# Redesigning a nanobody against a UspA-family universal stress protein

The target is a nucleotide-binding universal stress protein of the UspA family, from Methylococcaceae; the sequence shown may be one domain of it.

Target sequence: MLKLLIPVDDSPSSLRLAEHLYARLAWYKPPVEVHLLTVRPALHGDVGMFIDSEQIRQFHQEEGLKVLAPIRERLDADSIPYQIHIGVGDPAEVIVQYAREKDCDEIVMGASGRSPFAAFFTGSVPARVLHIADLPVSLIK

Starting nanobody, with residues numbered sequentially along the chain: QVQLVESGGGLVQAGGSLRLSCAASGFTSRIFIMAWYRQAPGKEREWVAAITFIGSTTKYADSVKGRFTISRDNAKNTVYLQMNSLKPEDTAVYYCYVLAPGPYWGQGTQVTVSA

Predicted complex (target, then binder):
């Protein structure tokens, strides 16, 4: 069984990837197992003075589910089965960690030269994933 | 665009009361925690009180416990700070702060407590 990790965020490129995923999956030999992942930035350390670890986890879960909702809606409309994952931390490191933990065969990411996220922080998340991953990475425009 | 707008500051005699408010707008996600901080001249900004919007948790700095009460209006994304039994050492600029999501700071409102 081929296992794909598909990291997504709230960017247009993530939504475009979702809109075309059904056709994209035809390029893979069935069966294919899809893992959707979004990574949320960690809260500032001072938040622990005010809320406990369960409340912090609830915050990240709510934020992650909000980001995943339009992506999930599209995959559901196309009858694509998937599992969801919400990670916290540095996006590139968490993406590679999840790919290893789930024994994924490939990371499939949206990328756009015009995406605000593709241009931020001078080291875009896809570029950092390509640098540190030890498995195939596909960038889809 | 995110905005935090404080109001309710002013001049008051020691022993008096003020009620500060902070309205948050422009957030695209749910606010979980808001807080009040204050900064007296020549001092570092210090935490005063915090309130969660998930559950019913309030917390206070020791220096204000029993005198200040933080509360919220979830429908308006607004927090309030009721300040009673004010002392001259409470004189400061009071800042609204959103911690989760965050960090976002308000512009501050002056509170002056005269002897």
């Amino acid at each position: 069984m081929l296992k794909l990790l598909i990291p997504v965020d709230d960017s247009p490129s993530s939504l475009r990837l979702a809109e075309h995923l059904y056709a994209r999956l035809a390029w893979y030999k069935p069966p294919v197992e899809v893992h959707l992942l979004t990574v949320r930035p960690a809260l500032h350390g001072d938040v622990g003075m005010f809320i406990d670890s369960e409340q912090i986890r609830q915050f990240h879960q709510e934020e992650g589910l909000k980001v995943l909702a339009p992506i999930r809606e599209r995959l559901d409309a196309d009858s694509i089965p998937y599992q969801i994952h919400i990670g916290v931390g540095d996006p590139a490191e968490v993406i590679v960690q999840y790919a290893r933990e789930k024994d994924c065969d490939e990371i499939v990411m949206g990328a756009s030269g015009r995406s605000p996220f593709a241009a931020f922080f001078t080291g875009s998340v896809p570029a950092r994933v390509l640098h540190i991953a030890d498995l195939p990475v596909s960038l889809i425009k | 665009q995110v905005q935090l707008v404080e109001s309710g500051g002013g001049l008051v005699q020691a022993g008096g009361s003020l009620r500060l408010s902070c309205a948050a707008s422009g957030f695209t996600s749910r606010i979980f925690i808001m807080a009040w901080y204050r900064q007296a001249p020549g001092k570092e900004r210090e935490w005063v009180a915090a309130i969660t919007f998930i559950g019913s948790t309030t917390k206070y700095a020791d220096s204000v416990k029993g005198r200040f009460t933080i509360s919220r209006d979830n429908a308006k994304n607004t927090v309030y700070l009721q300040m009673n039994s004010l002392k001259p050492e409470d004189t400061a600029v009071y800042y609204c702060y959103v911690l989760a999501p965050g960090p976002y700071w308000g512009q501050g409102t002056q509170v002056t407590v005269s002897a």

Every structure and every outcome below was computed, not measured in a laboratory.

Round 1. The first replacement was p.Thr52Ala, in CDR2 of the starting nanobody. Per the model, it probably lowers affinity for the target, so the starting design remained the running best. Alanine is smaller than threonine and has no hydroxyl group. Neither version was placed reliably against the target, so no contact can be said to explain the result.

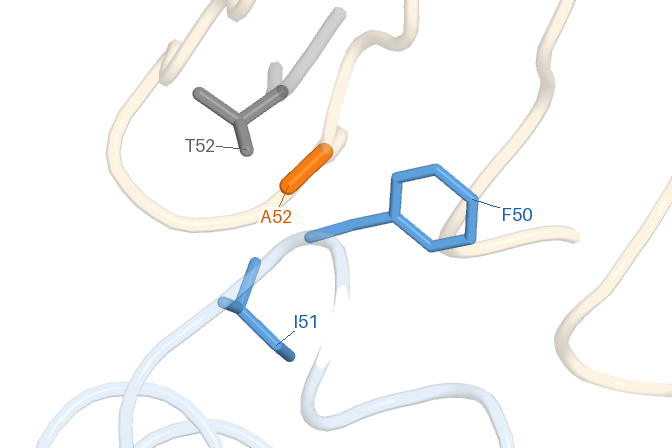
Close-up of p.Thr52Ala, with the old side chain in gray, the new one in orange, and target residues Phe50 and Ile51 in blue. The close-ups each come from a single predicted structure, whose polar contacts are dashed; the text counts only contacts that most of the models share.

Round 2. The same CDR2 position was changed again, this time by p.Thr52His. This replacement likely makes the binder looser than the running best, by the model's estimate, and it was not kept. Histidine brings a larger, polar ring. The modelled complex was again too uncertain to show what either side chain does at the interface.

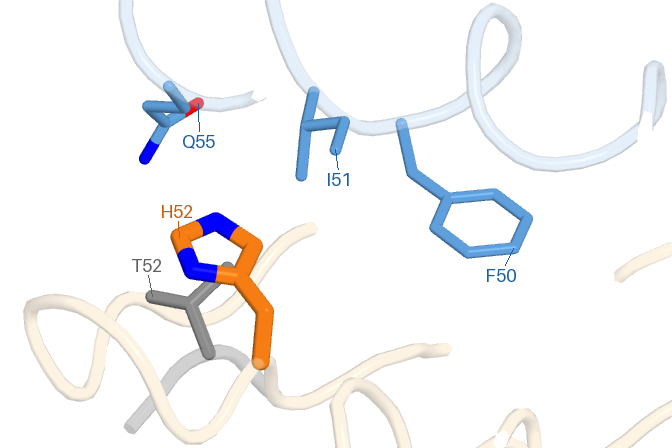
Close-up of p.Thr52His, with target residues Phe50, Ile51 and Gln55.

Round 3. In CDR1, p.Arg30Gly removed a long, positively charged side chain. Predicted binding by the p.Arg30Gly variant trailed that of the running best, and Arg30 stayed. Glycine gives up any chance of a side-chain charge pair, but without a dependable pose before or after, whether that mattered here is unknown.

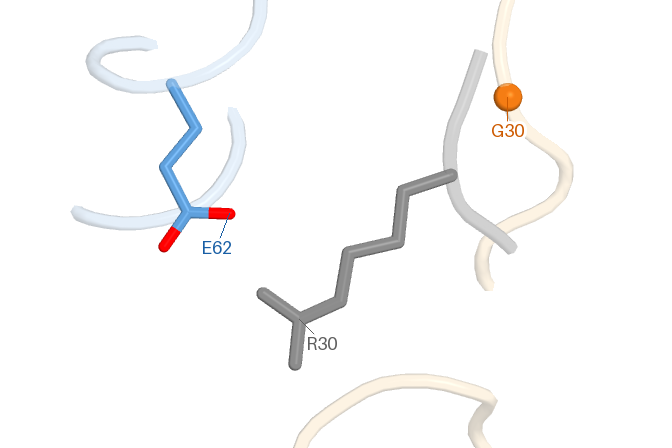
Close-up of p.Arg30Gly, with target residue Glu62.

Round 4. Four replacements were made together: p.Ser29Phe + p.Ile33Gly in CDR1 and p.Ala100Ser + p.Pro101Tyr in CDR3. If this set is engineered into the binder, the target is predicted to find it a looser partner, so none of the four was carried forward. The group was judged as a whole, which leaves the effect of each member open. With no trustworthy contacts for either design, the structures don't settle the matter.

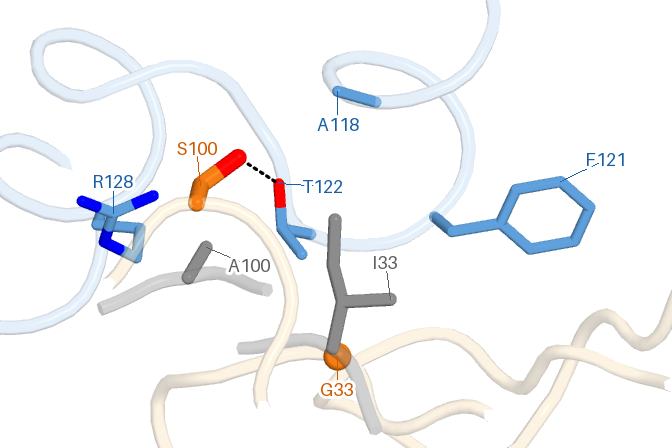
Close-up of p.Ile33Gly and p.Ala100Ser with the two binders superposed, showing target residues Ala118, Phe121, Thr122 and Arg128.

Round 5. Here p.Pro101Tyr was made alone, in CDR3. Computationally, the binder carrying it bound favorably compared with the running best, and it became the new running best. Pro101 had no reliably modelled contact, while Tyr101 lay against the target's Pro41 and Leu43. A plausible reason is that the large aromatic ring offers more surface to these two nonpolar residues.

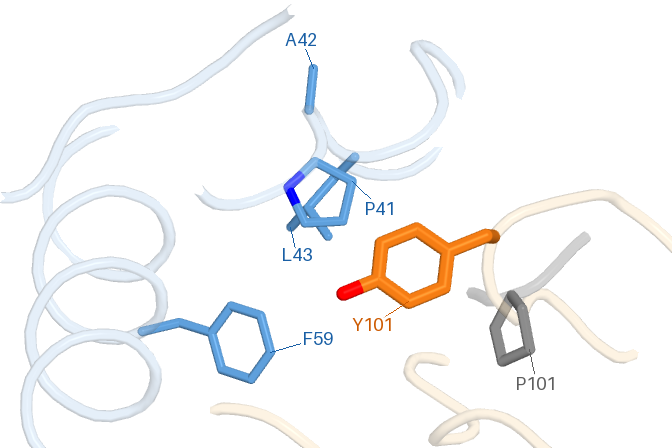
Close-up of p.Pro101Tyr with the two binders superposed, showing target residues Pro41, Ala42, Leu43 and Phe59.

Round 6. Next to that tyrosine, p.Ala100Gly took away a single methyl group. Per the model, it probably boosts affinity for the target, and Gly100 was carried forward with Tyr101. Ala100 had no lasting contact with the target, and Gly100 made only a glancing one with the target's His44. So small a change in contact doesn't account for the gain.

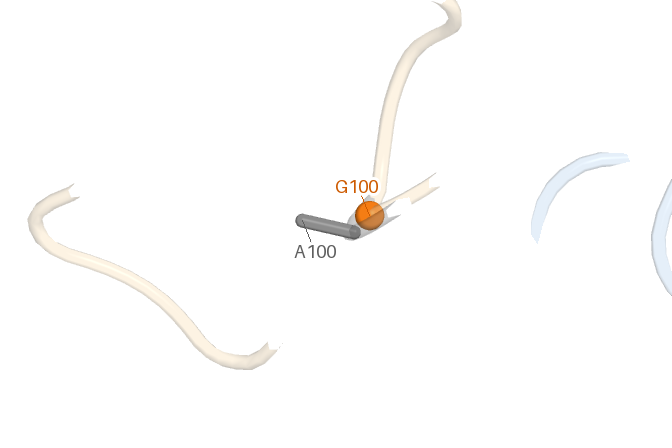
Close-up of p.Ala100Gly, where no target residue is close enough to be drawn.

Round 7. In CDR1, p.Ile33Trp exchanged a branched aliphatic side chain for a much larger aromatic one. It likely makes the binder far looser than the running best, according to the prediction, and Ile33 was retained. Ile33 had been nestled against the target's Val47, Phe50 and Ile51; with Trp33, the model no longer placed the binder with any certainty. The indole may simply be too big for the space that isoleucine fills.

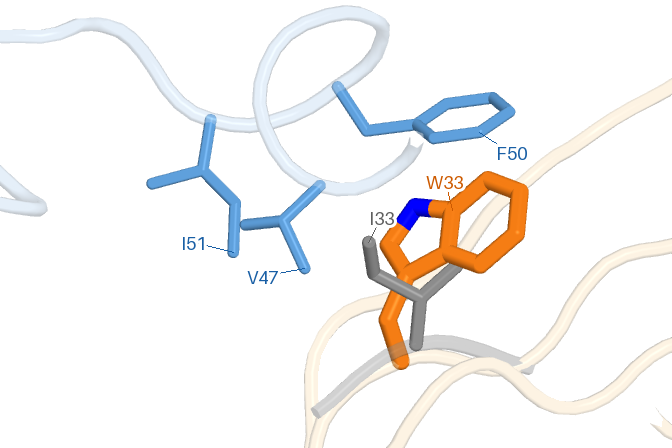
Close-up of p.Ile33Trp with the two binders superposed, showing target residues Val47, Phe50 and Ile51.

Round 8. Position 52 in CDR2 came up again with p.Thr52Tyr. Predicted binding by this variant trailed that of the running best by a wide margin, so Thr52 stayed. In the running best, Thr52 touched the target's Phe50 and Ile51, and with Tyr52 the interface was no longer defined. Tyrosine's extra bulk is a likely cause, since threonine was already in contact with both residues.

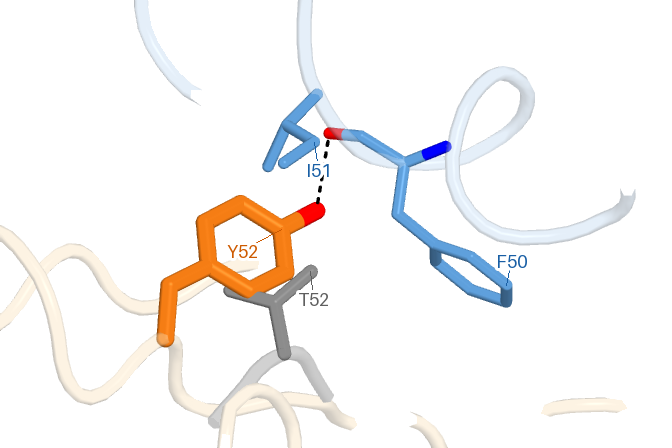
Close-up of p.Thr52Tyr, with target residues Phe50 and Ile51.

Round 9. The CDR3 tyrosine was itself replaced, by p.Tyr101Ile. If this is engineered into the binder, the target is predicted to find it a much looser partner, and Tyr101 was kept. The contacts with the target's Pro41 and Leu43 could no longer be assigned. Isoleucine is also hydrophobic, so greasiness alone seems not to be enough; the loss probably reflects the missing aromatic ring, the missing hydroxyl, or both.

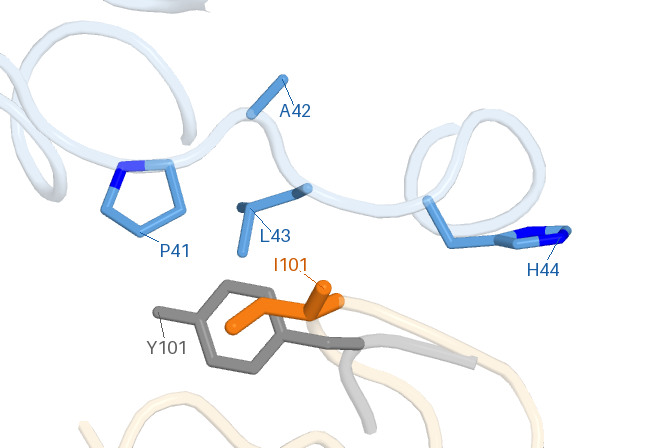
Close-up of p.Tyr101Ile, with target residues Pro41, Ala42, Leu43 and His44.

Round 10. In CDR1, p.Phe32Leu swapped an aromatic side chain for a smaller aliphatic one. Computationally, the binder carrying it bound favorably compared with the running best, and Leu32 was carried forward. Both side chains rested on the target's Leu43 and Phe59. Around them, Arg30 moved its salt bridge from the target's Glu63 to Glu62, Ile54 shifted from Ile51 to Gln55, Lys59 gained a hydrogen bond to the backbone of Met49, and Ile33 gave up Ile51. Leucine evidently suits this nonpolar spot, but the mixed gains and losses don't single out a cause.

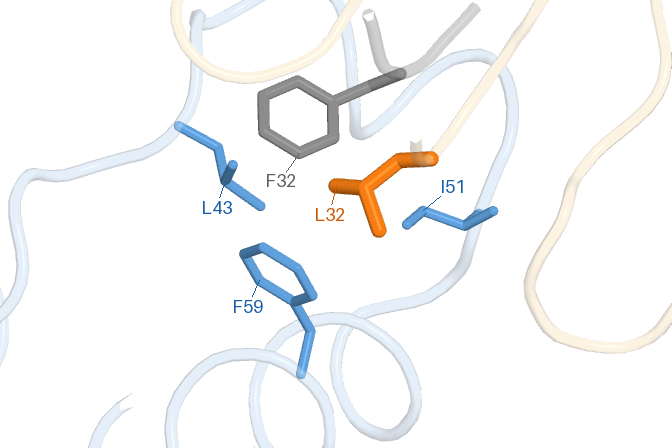
Close-up of p.Phe32Leu, with target residues Leu43, Ile51 and Phe59.

Round 11. Four replacements went in together: p.Leu32Glu in CDR1 and p.Leu99Asn + p.Gly100Arg + p.Gly102Tyr in CDR3. Per the model, the set probably lowers affinity for the target by a large amount, and the running best was unchanged. Leu32 had covered Leu43 and Phe59 on the target, Leu99 had met His44, Asp46, Val47 and Phe50, and Gly100 had shared a backbone-to-backbone hydrogen bond with His44. None of these could be placed afterward. Putting polar or charged groups where two leucines met nonpolar residues may have hurt, though the four effects can't be separated.

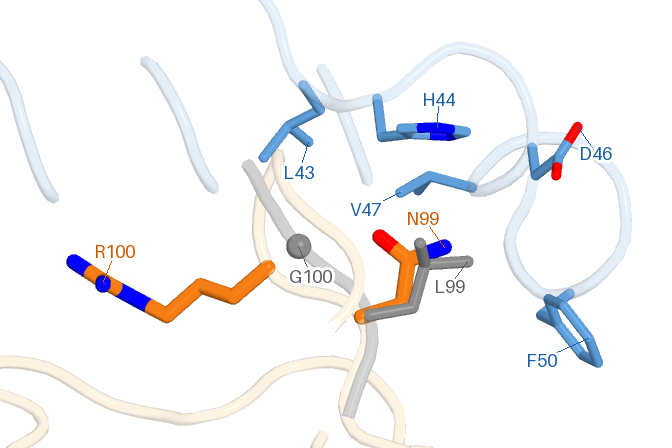
Close-up of p.Leu99Asn and p.Gly100Arg with the two binders superposed, showing target residues Leu43, His44, Asp46, Val47 and Phe50.

Round 12. In CDR1, p.Ile33Ala kept position 33 nonpolar but shortened it. It likely makes the binder much looser than the running best, again as a prediction, and Ile33 remained. Ile33 had pressed on the target's Val47 and Phe50, while Ala33 only grazed Ile51. Elsewhere, Leu99 lost His44 and Val47 and Tyr101 lost Pro41, although Leu32 gained Ile51 and Lys59 gained Phe50. Alanine is probably too small to fill isoleucine's place.

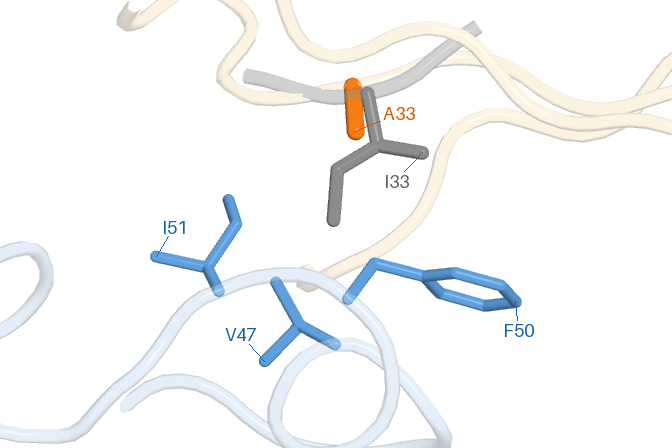
Close-up of p.Ile33Ala, with target residues Val47, Phe50 and Ile51.

Round 13. In CDR3, p.Leu99Lys was made on its own. Predicted binding by this variant trailed that of the running best by a wide margin, so Leu99 stayed. The leucine's contacts with the target's His44, Asp46, Val47 and Phe50 gave way to a pose too uncertain to read. In this setting, a charged lysine was probably a poor substitute for a side chain resting partly on Val47 and Phe50.

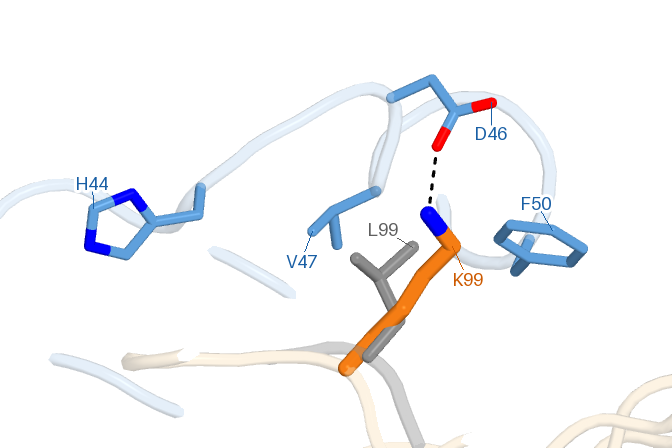
Close-up of p.Leu99Lys, with target residues His44, Asp46, Val47 and Phe50.

Round 14. In CDR1, p.Arg30Trp traded a positive charge for a large aromatic ring. If it is engineered into the binder, the target is predicted to find it a looser partner, and Arg30 was kept. Trp30 still lay on the target's Phe59, and added contact and a hydrogen bond with Glu63. It lost the salt bridge to Glu62, however, and Lys59 lost its hydrogen bond to the backbone of Met49. The uncharged tryptophan can't replace that charge pair, which may explain the drop.

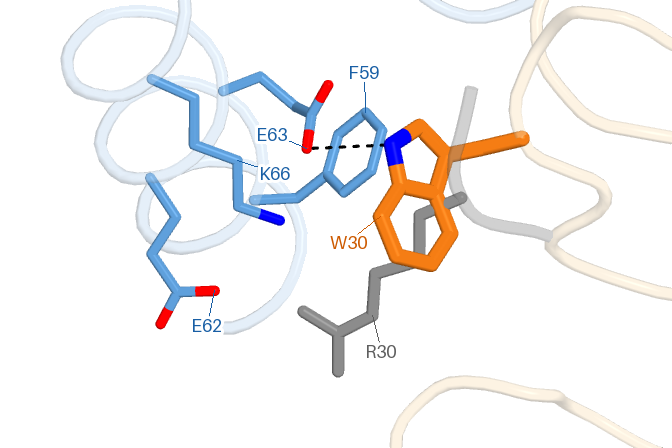
Close-up of p.Arg30Trp, with target residues Phe59, Glu62, Glu63 and Lys66.

Round 15. Four replacements were combined: p.Arg30Gly in CDR1, p.Thr52Ala in CDR2, and p.Leu99Lys + p.Pro103Asp in CDR3. Computationally, the binder carrying them bound favorably compared with the running best, and all four were carried forward. Gly30 gave up the salt bridge to the target's Glu62 but formed a backbone hydrogen bond to Glu63. Ala52 made only light contact with Ile51 and Gln55. Lys99 hydrogen-bonded to the backbone of His44 and kept Val47, while Asp103 lost Pro103's contact with His44. Leu32 and Ile33 both gained Ile51, and Ile54 gained Gln58; Gly100 lost its hydrogen bond with His44, and Tyr101 lost Ala42. The first three replacements had each fared worse alone, in earlier backgrounds, so the gain belongs to the combination and its source is unresolved.

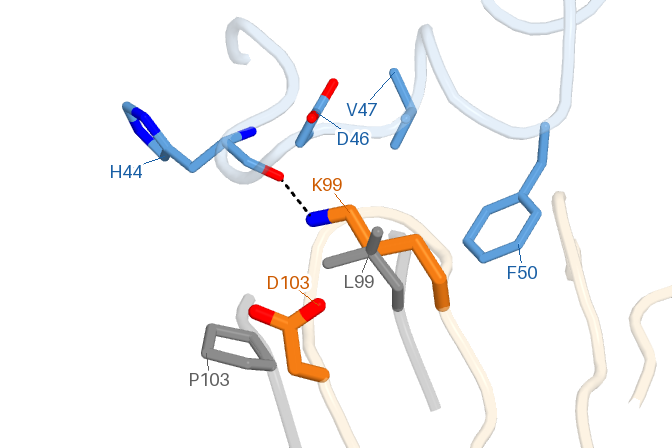
Close-up of p.Leu99Lys and p.Pro103Asp, with target residues His44, Asp46, Val47 and Phe50.

Round 16. In CDR3, p.Gly100Leu added a sizable aliphatic side chain. Per the model, it probably lowers affinity for the target by a large amount, and Gly100 stayed. Glycine had only brushed the target's Leu43 and Phe59, whereas Leu100 sat firmly on Phe59. Meanwhile Ile33 lost Ile51, Lys99 lost its hydrogen bond to the backbone of His44, and Tyr101 lost Arg40. The added bulk probably disturbed neighbors that mattered more than the new contact.

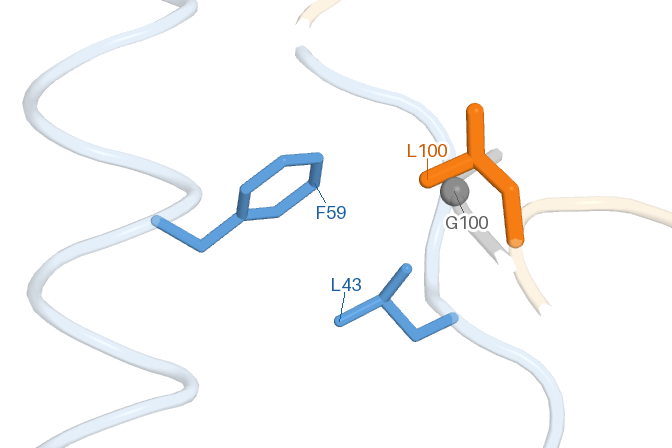
Close-up of p.Gly100Leu, with target residues Leu43 and Phe59.

The design from round 15 therefore finished as the overall best, predicted to bind far better than the starting nanobody, with moderate confidence in its modelled interface.

Final nanobody: QVQLVESGGGLVQAGGSLRLSCAASGFTSGILIMAWYRQAPGKEREWVAAIAFIGSTTKYADSVKGRFTISRDNAKNTVYLQMNSLKPEDTAVYYCYVKGYGDYWGQGTQVTVSA

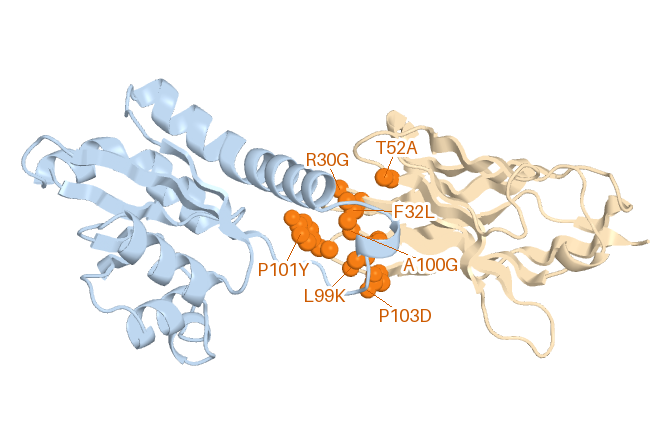
The whole final complex, with the target in pale blue, the binder in pale orange, and the side chains that differ from the start as orange spheres.

What does this target want from a binder? The predictions favor a nonpolar core with a tyrosine at its edge. Position 33 calls for a mid-sized aliphatic side chain: isoleucine meets the target's Val47, Phe50 and Ile51, while alanine seemed too small and tryptophan too large. Position 32 favors leucine over phenylalanine, against Leu43, Ile51 and Phe59. Position 101 favors tyrosine over both proline and isoleucine; in the final model it reaches Arg40, Pro41, Leu43, Phe59, His60 and Glu63, with a hydrogen bond to His60.

Position 100 is best left as glycine, since alanine was predicted weaker and leucine much weaker. At position 52, bulky rings are best avoided. Alanine there, like glycine at 30 and lysine at 99, was favored only as part of the round 15 set, and aspartate at 103 was never tried alone. These four are safer treated as a package than as separate rules.

Ile54, Thr57 and Lys59 in CDR2 also touch the target in the final model, at residues that include Phe50, Gln55 and Gln58. They were never varied, so keeping them is a cautious choice, not a tested lesson.